# Shaping a minibinder against a Bacteroidota DNA repair protein

The target is a DNA repair protein from Bacteroidota.

Target sequence: MDIKNINLVSNQVSEIILSYQPEIKLSDLPKITSSKEAYELLIGNWDQSKLRFIEQFKVMLLNRANKVLGIVNISTGGISGTVADPKLIFASALKTNSSAIILSHNHPSGNRMPSRTDRILTKKIVELGVLMELPVIDHIIVTSESYYSFSDEGGL

Starting binder sequence: DDEEERLRAELRALRAELRARWRAGRRGRFTPDGLRQLFRAMDRYFEVRQRWEEVRERRRRRRRQ

Co-folded model of the target and the binder:
């Protein structure tokens, strides 16, 4: 099943169209009930040429039934690592009328453990999620062969 | 002390503004300017939050010394 990827240009937030028109029936959307299921959907929809090459930050958008509305590419790479702009994340949730989100990014090295920067970013976005009544269900770090779940490890 | 309290008050105001603007967006009541105003409030929130944390950290260090 193909998940619609929503691409946002980070420098053009004023051009964001606040609408979402999915092509897939609600009954056909994948449902997430575990971190393993989230990882499997992420890896199955990840550009394989990027997994071991460059960091990408993506957000999985969920409805109230934990069905996946889409996966948004928030950022790709950089000299100092992946940058995830909270404005783009929350605009994506508005555009799709999402009820919850799952954060994700890959570690090309294969080391699934979060860095200090990963933990700081996660706390920042979770804090906004509480304020904006948009729960951050998890943050999943993917590698080509494994994953780390902040929720499973108690880091949310 | 006066700075910490002023920043805390500003944070309370910004949190209320963020929640109100977010809720308006969820109800489909965004004006053409509403998304820009939400983004400005988010930027300001993190700016003030960072300064508030810096003030609090200086006080924690002084109390431990």
């Amino acid at each position: 099943m193909d998940i619609k990827n929503i691409n946002l240009v980070s420098n053009q937030v004023s051009e964001i169209i606040l609408s979402y028109q999915p092509e897939i029936k609600l009954s056909d959307l994948p449902k997430i009930t575990s971190s393993k299921e989230a990882y499997e959907l992420l890896i199955g929809n990840w550009d394989q040429s990027k997994l071991r090459f460059i960091e990408q930050f993506k957000v999985m958008l969920l409805n109230r039934a934990n069905k996946v509305l889409g996966i948004v590419n928030i950022s790709t790479g950089g000299i100092s690592g992946t940058v995830a702009d909270p404005k783009l994340i929350f605009a994506s949730a508005l555009k799709t009328n999402s009820s919850a989100i799952i954060l994700s990014h890959n570690h090309p090295s294969g080391n699934r453990m979060p860095s200090r920067t990963d933990r700081i970013l996660t706390k920042k976005i979770v804090e906004l999620g509480v304020l904006m009544e948009l729960p951050v269900i998890d943050h999943i770090i993917v590698t080509s062969e494994s994953y780390y779940s902040f929720s499973d490890e108690g880091g949310l | 002390d006066d700075e910490e309290e002023r920043l805390r008050a500003e944070l309370r105001a910004l949190r209320a503004e963020l929640r109100a603007r977010w809720r308006a967006g969820r109800r489909g009541r965004f004006t053409p300017d509403g998304l820009r105003q939400l983004f400005r409030a988010m930027d300001r929130y993190f700016e003030v939050r960072q300064r508030w944390e810096e003030v609090r950290e200086r006080r924690r260090r002084r109390r431990r010394q």

Every structure and every effect on binding described here is computed, and none is measured.

## The second helix and the far end of the first

Problem: Binder Met42, in the second helix, rests against target Pro86, Lys87 and Met132. What does Met42Leu do?

Solution: It is predicted to diminish binding, so the starting design remains the parent sequence, on which each new variant is built. Leucine touches target Lys87 and Leu128 but loses Pro86 and Met132. Its branched shape probably fits this site less well than flexible methionine.

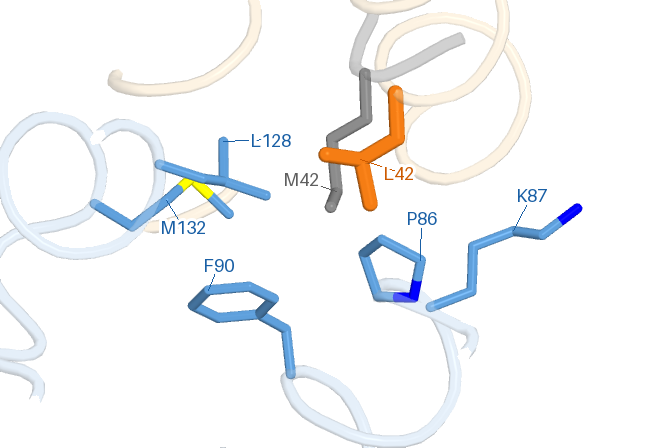
Met42Leu is shown with the old side chain in gray, the new one in orange, and target Pro86, Lys87, Phe90, Leu128 and Met132 in blue. Only one of the repeated predictions is pictured each time, with dashes for its possible hydrogen bonds; the discussion ignores those that don't recur across predictions.

Problem: Binder Arg26 touches target Leu94 and hydrogen-bonds to the Ser98 backbone, while binder Arg49 forms a salt bridge with target Glu127. How does Arg26Met/Arg49Phe fare?

Solution: The pair is predicted to destabilize the complex and is dropped. The binder shifts, its Met26 finds no lasting partner, and its Phe49 meets target Ile120, Lys123 and Lys124. Either lost polar interaction could be responsible.

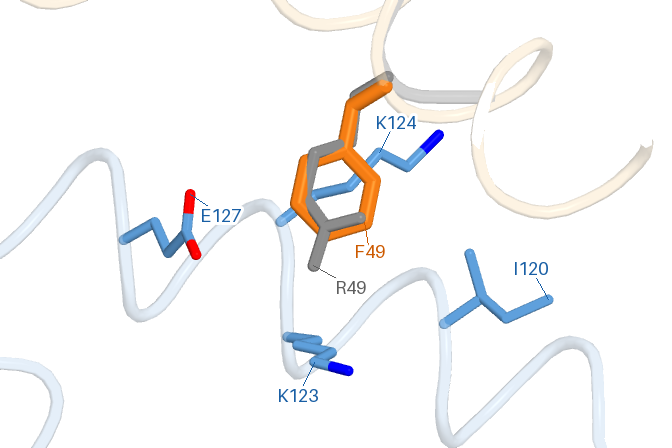
Arg49Phe appears near target Ile120, Lys123, Lys124 and Glu127, with the old binder laid onto the new pose.

Problem: Binder Asp43 lies against target Lys87 and forms a salt bridge with it. What follows from Asp43Leu?

Solution: The mutation is predicted to diminish binding and is set aside. Leucine makes no steady contact with the target, which suggests that aspartate's value lies in its charge.

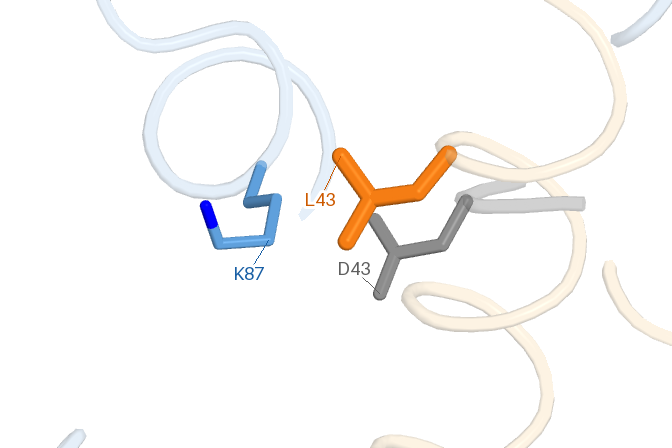
Asp43Leu is drawn beside target Lys87.

Problem: The ring of binder Phe39 touches target Val13, Lys87 and Ala91. What happens when Phe39Tyr adds a hydroxyl?

Solution: This variant is predicted to destabilize the complex, so phenylalanine stays. Tyrosine retains target Lys87 and Ala91 but loses Val13. A polar tip may be awkward among these largely nonpolar contacts.

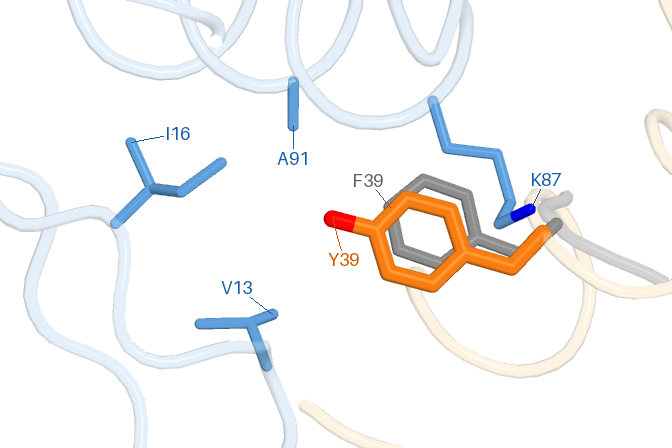
Phe39Tyr is shown with target Val13, Ile16, Lys87 and Ala91.

Problem: Binder Gly25 only grazes target Leu94, and binder Asp43 pairs with target Lys87. What is the effect of Gly25Lys/Asp43Asn?

Solution: Together they are predicted to diminish binding greatly, and neither is kept. The binder cannot be placed reliably, so its new contacts are unknown. Asparagine lacks the charge for a salt bridge and lysine adds bulk near the end of the first helix, but their effects cannot be separated.

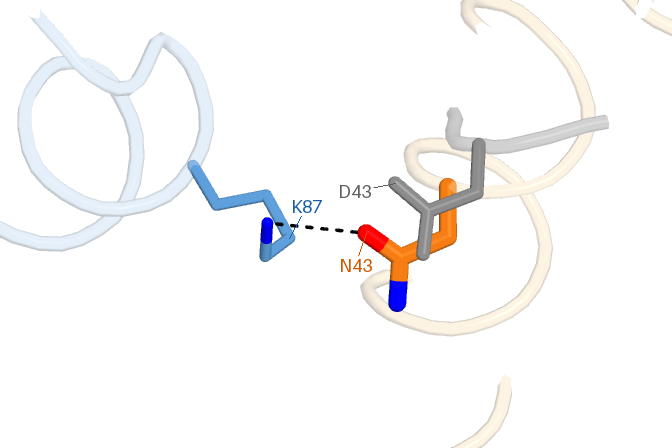
Asp43Asn appears with target Lys87.

Problem: Return to binder Met42 and its target neighbours Pro86, Lys87 and Met132. What does Met42Tyr bring?

Solution: Tyrosine is predicted to destabilize the complex severely and is rejected. No trustworthy arrangement of the two chains emerges. A rigid, polar-tipped ring may not fit, and the earlier leucine result also points to a site sensitive to shape.

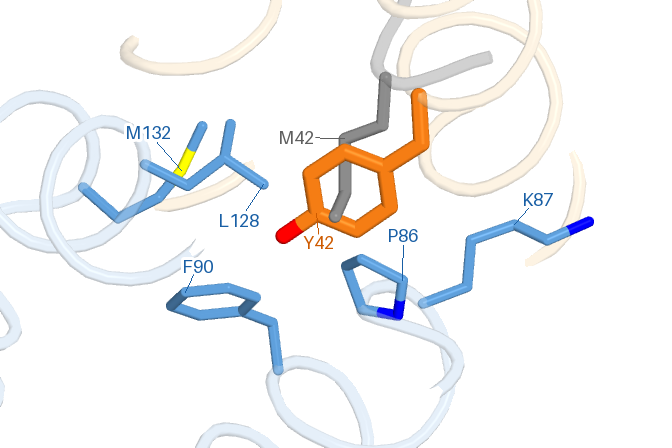
Met42Tyr is drawn among target Pro86, Lys87, Phe90, Leu128 and Met132.

Problem: Binder Arg26 reaches target Leu94 and the backbone of Ser98. How does Arg26Phe compare?

Solution: It is predicted to diminish binding sharply, and arginine stays. The ring still touches target Leu94 but cannot supply the hydrogen bond, and binder Trp22 loses contact with target Leu134. Both nonpolar replacements tried here are consistent with a need for arginine's polar end.

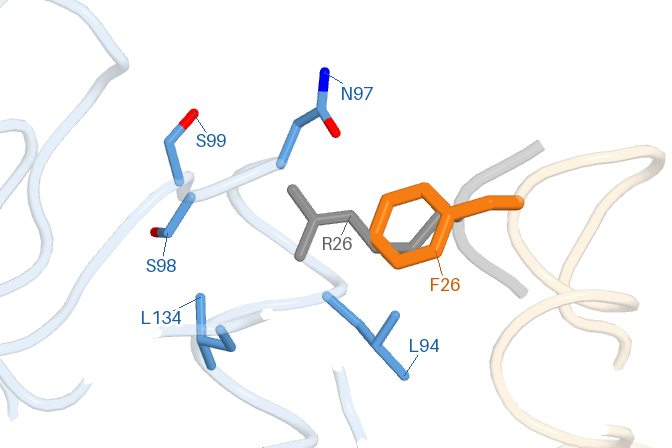
Arg26Phe is shown near target Leu94, Asn97, Ser98, Ser99 and Leu134.

Problem: Binder Gly25 has no side chain and scarcely meets target Leu94. What comes of Gly25Tyr?

Solution: The variant is predicted to destabilize the complex greatly and is discarded. Tyrosine does lean on target Leu94, but binder Trp22, Phe30 and Met42 lose target Leu134, Leu94 and Pro86, respectively. Binder Arg49 also comes near the like charge of target Lys123. The added bulk seems to disturb the fit across the interface.

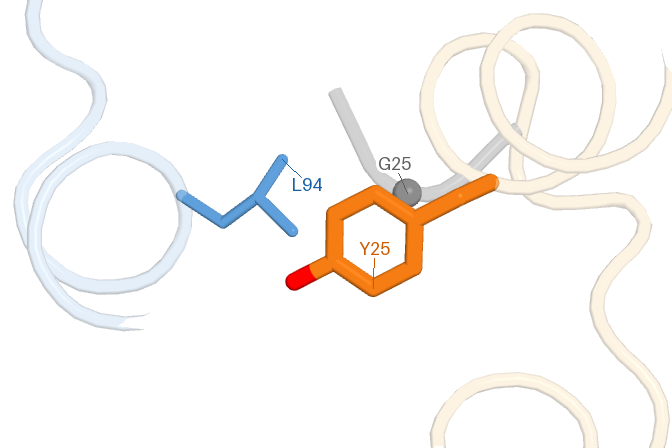
Gly25Tyr appears beside target Leu94.

## The patch around target Leu94

Problem: Binder Trp22 covers target Phe90, Leu94, Met132 and Leu134 and hydrogen-bonds to the Met132 backbone. Phe30, in the binder's loop, also touches target Leu94. What does Trp22Tyr/Phe30Leu do?

Solution: This pair is predicted to boost binding, and the variant becomes the parent sequence. Tyr22 keeps the same hydrophobic partners without the hydrogen bond, and Leu30 still meets target Leu94. Smaller side chains may settle more comfortably, but the contacts do not explain the gain, and neither mutation can be credited alone.

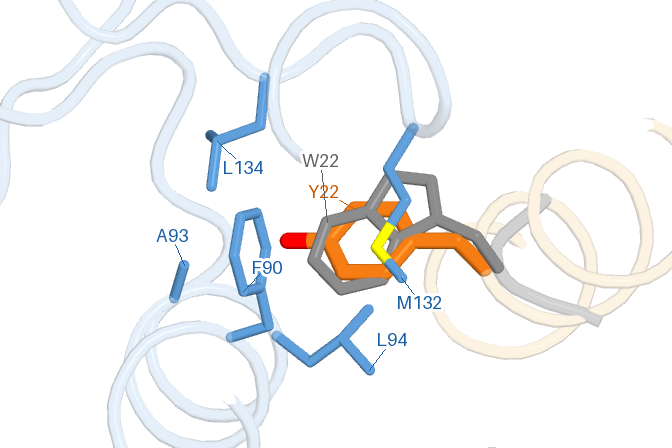
Trp22Tyr is drawn with target Phe90, Ala93, Leu94, Met132 and Leu134.

Problem: Binder Leu30 now sits against target Leu94. What if Leu30Gln makes it polar?

Solution: Predicted binding is essentially unchanged, and the parent sequence keeps leucine. Glutamine touches target Leu94 and Lys95, while binder Tyr22 gains a hydrogen bond to the backbone of target Phe90. This loop position apparently accepts either chemistry.

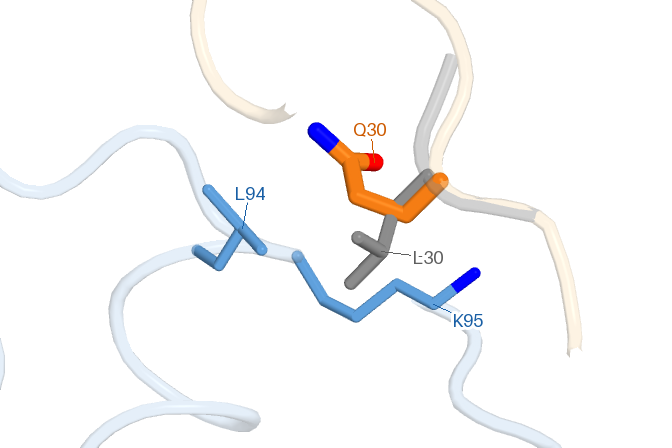
Leu30Gln is shown near target Leu94 and Lys95, with the old binder superimposed on the new pose.

## Along both binder helices

Problem: Binder Arg19 hydrogen-bonds to the backbone of target Leu131, and binder Phe39 lies on target Lys87 and Ala91. How does Arg19Ala/Phe39Glu turn out?

Solution: The combination is predicted to diminish binding and is not adopted. Ala19 only brushes target Leu131, and Glu39 touches target Lys87 without a salt bridge while losing Ala91. Binder Met42 trades target Pro86 for Phe90. Reduced packing is a plausible cause, though either mutation could account for it.

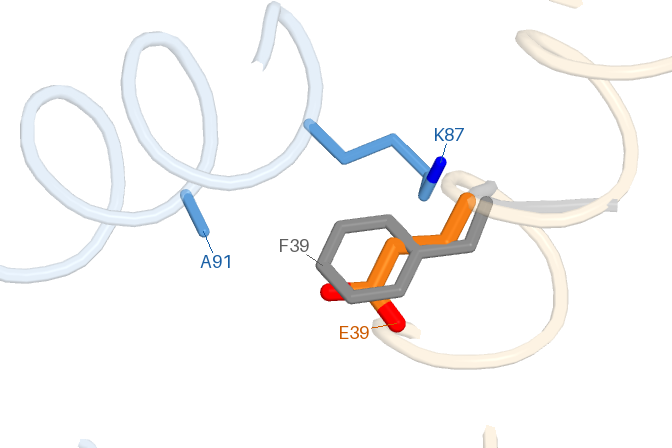
Phe39Glu appears with target Lys87 and Ala91.

Problem: Binder Phe46 rests on target Lys124 and Leu128. What does the hydroxyl of Phe46Tyr change?

Solution: The complex is predicted to be about as stable as before, so phenylalanine remains. Tyrosine keeps both partners and adds target Pro86, and binder Leu35 picks up target Ile16. There seems to be room for a hydroxyl here, although the extra contacts bring no clear benefit.

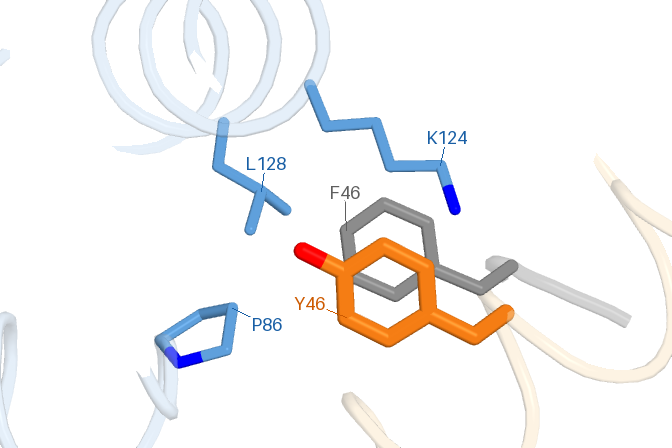
Phe46Tyr is drawn among target Pro86, Lys124 and Leu128.

Problem: Binder Leu18 touches target Met132, and binder Phe46 spans target Lys124 and Leu128. What happens when Leu18Val/Phe46Val shortens both?

Solution: These mutations are predicted to destabilize the complex and are left behind. Val18 contacts target Leu131 and Met132, but Val46 reaches only target Lys124. Binder Tyr45 loses its hydrogen bond to target Glu127, while binder Met42 gains target Phe90. The missing ring is a reasonable suspect, though it is not tested alone.

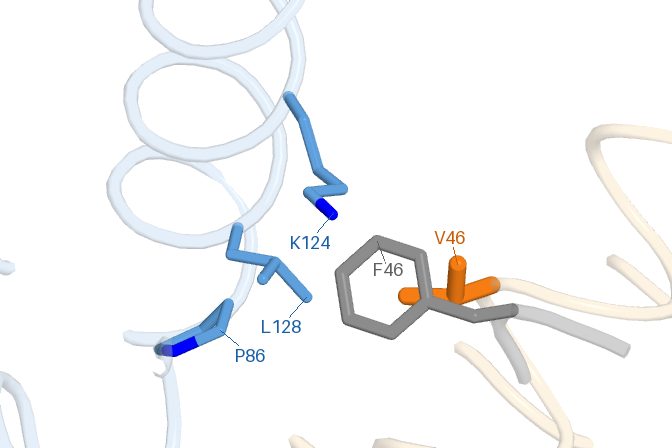
Phe46Val is shown with target Pro86, Lys124 and Leu128.

## Around target Leu131 and beyond the interface edge

Problem: Binder Arg19 donates a hydrogen bond to the backbone of target Leu131. What is the result of Arg19Leu?

Solution: Leucine is predicted to boost binding, and it joins Tyr22 and Leu30 in the parent sequence. The hydrogen bond gives way to packing against target Met132 and Glu133. Leucine probably extends the hydrophobic face of the first helix, which alanine would be too short to do.

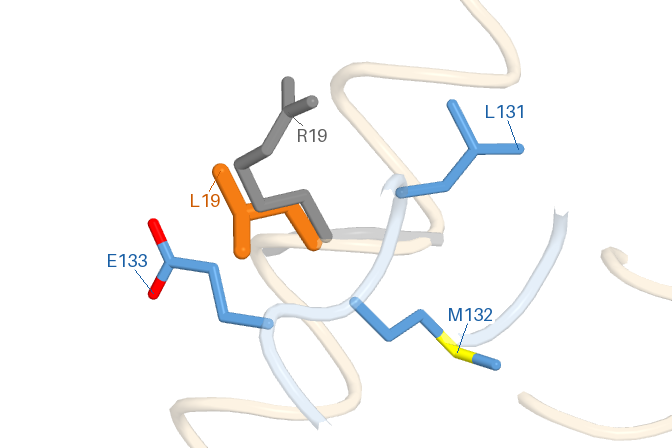
Arg19Leu appears beside target Leu131, Met132 and Glu133.

Problem: Binder Arg15 lies along target Leu131. Binder Tyr45 touches target Leu131 and Glu127 and hydrogen-bonds to the latter. What does Arg15Asn/Tyr45His do?

Solution: The variant is predicted to diminish binding and is dropped. Asn15 still meets target Leu131, but His45 only skims target Leu128 and Leu131. New packing of binder Asp43 and Phe46 against target Lys87 and Pro86, respectively, apparently does not compensate. This variant alone cannot show which mutation matters.

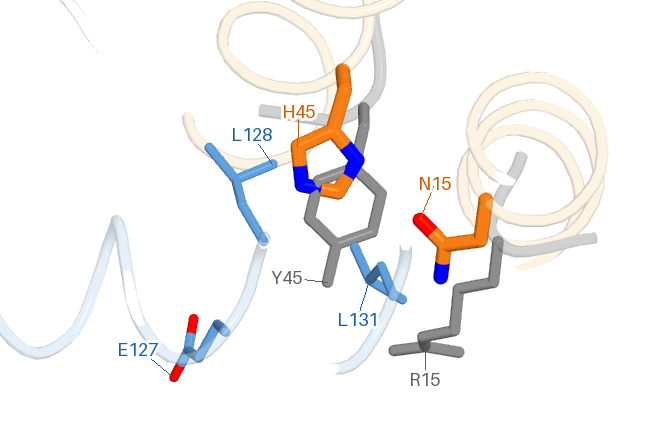
Tyr45His and Arg15Asn are drawn with target Glu127, Leu128 and Leu131.

Problem: Take binder Tyr45 again, with its hydrogen bond to target Glu127 and its contact with Leu131. How does Tyr45His behave alone?

Solution: It is predicted to destabilize the complex, so tyrosine stays. Histidine touches target Leu131 but loses Glu127, which forms a salt bridge with binder Arg15. The smaller ring probably lacks the reach for tyrosine's hydrogen bond.

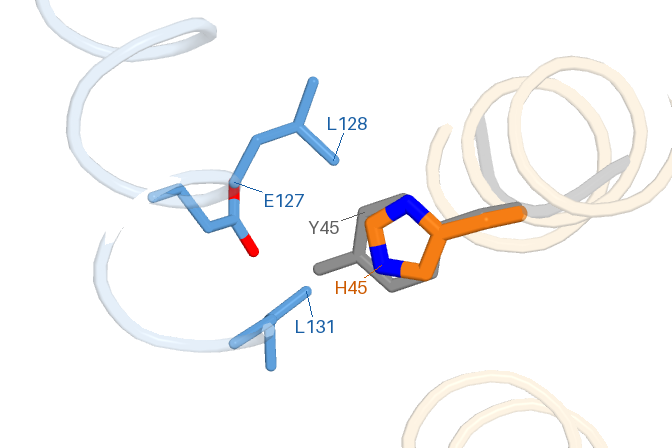
Tyr45His is shown near target Glu127, Leu128 and Leu131, with the old binder overlaid on the new pose.

Problem: Binder Arg6, early in the first helix, has no lasting contact with the target. What follows from Arg6Ala?

Solution: The mutation is predicted to leave binding much as it is, and it is not carried forward. Alanine finds no partner either, presumably because the position lies outside the interface.

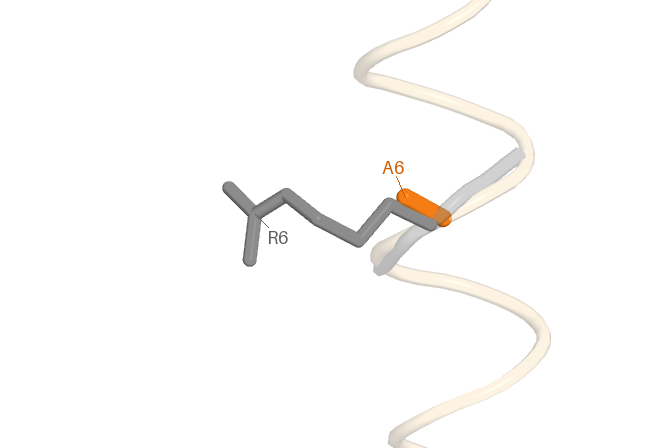
Arg6Ala is shown with no target residue close enough to draw.

Problem: Binder Arg15 contacts target Leu131, while binder Glu53 has no steady partner on the target. How does Arg15Asn/Glu53Asp fare?

Solution: The pair is predicted to diminish binding, and the parent sequence stands. Asn15 retains target Leu131 and Asp53 remains unengaged, but binder Arg26 loses its hydrogen bond to the backbone of target Ser98. The local contacts do not explain the result. Both new residues favor helices less than those they replace, which may matter, but neither mutation is isolated.

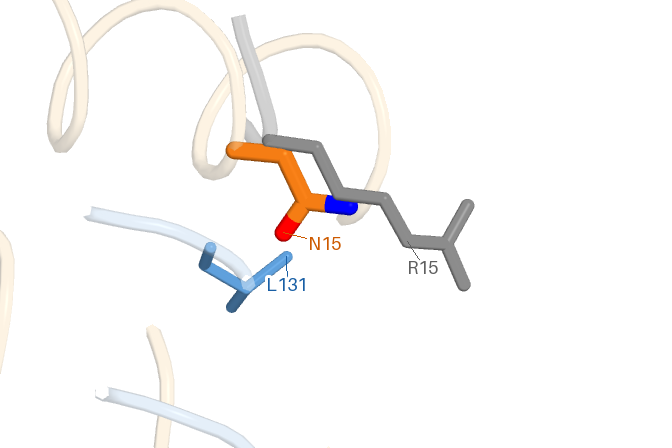
Arg15Asn appears beside target Leu131.

## The whole interface

The best design carries Arg19Leu/Trp22Tyr/Phe30Leu. Together these mutations are predicted to boost binding greatly over the start, and the interface is modelled with confidence.

Final binder sequence: DDEEERLRAELRALRAELLARYRAGRRGRLTPDGLRQLFRAMDRYFEVRQRWEEVRERRRRRRRQ

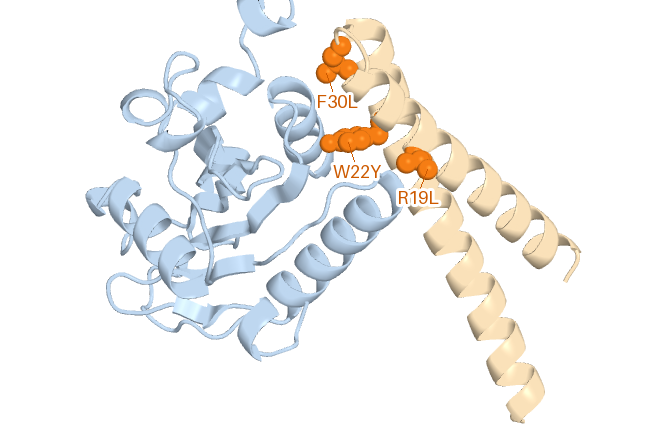
The final complex shows the target in pale blue and the binder in pale orange, with side chains that differ from the start as orange spheres.

The predictions favor a closely fitted hydrophobic face. On the binder's first helix, Leu18, Leu19 and Tyr22 gather around target Met132, with Tyr22 also covering target Phe90, Leu94 and Leu134, while binder Arg15 lies against target Leu131. Binder loop position 30 accepts leucine or glutamine. On the second helix, the preferred residues are phenylalanine at 39, flexible methionine at 42, and either phenylalanine or tyrosine at 46.

Around that face, the predictions favor polar side chains with suitable charge and reach. Binder Asp43 pairs with target Lys87, binder Arg23 with target Glu133, and binder Tyr45 and Arg49 with target Glu127. Binder Arg26 hydrogen-bonds to target Asn97 and the Ser98 backbone, despite the nearby positive charge of target Arg64.

The predictions argue against a bulky residue at binder position 25, nonpolar replacements at 26 or 43, tyrosine at 39, leucine or tyrosine at 42, and histidine at 45. Exchanging a polar interaction for a hydrophobic side chain has to be judged site by site: leucine is predicted to stabilize the complex at position 19, where it finds a surface to lie against, and to destabilize it at 43, where it finds none.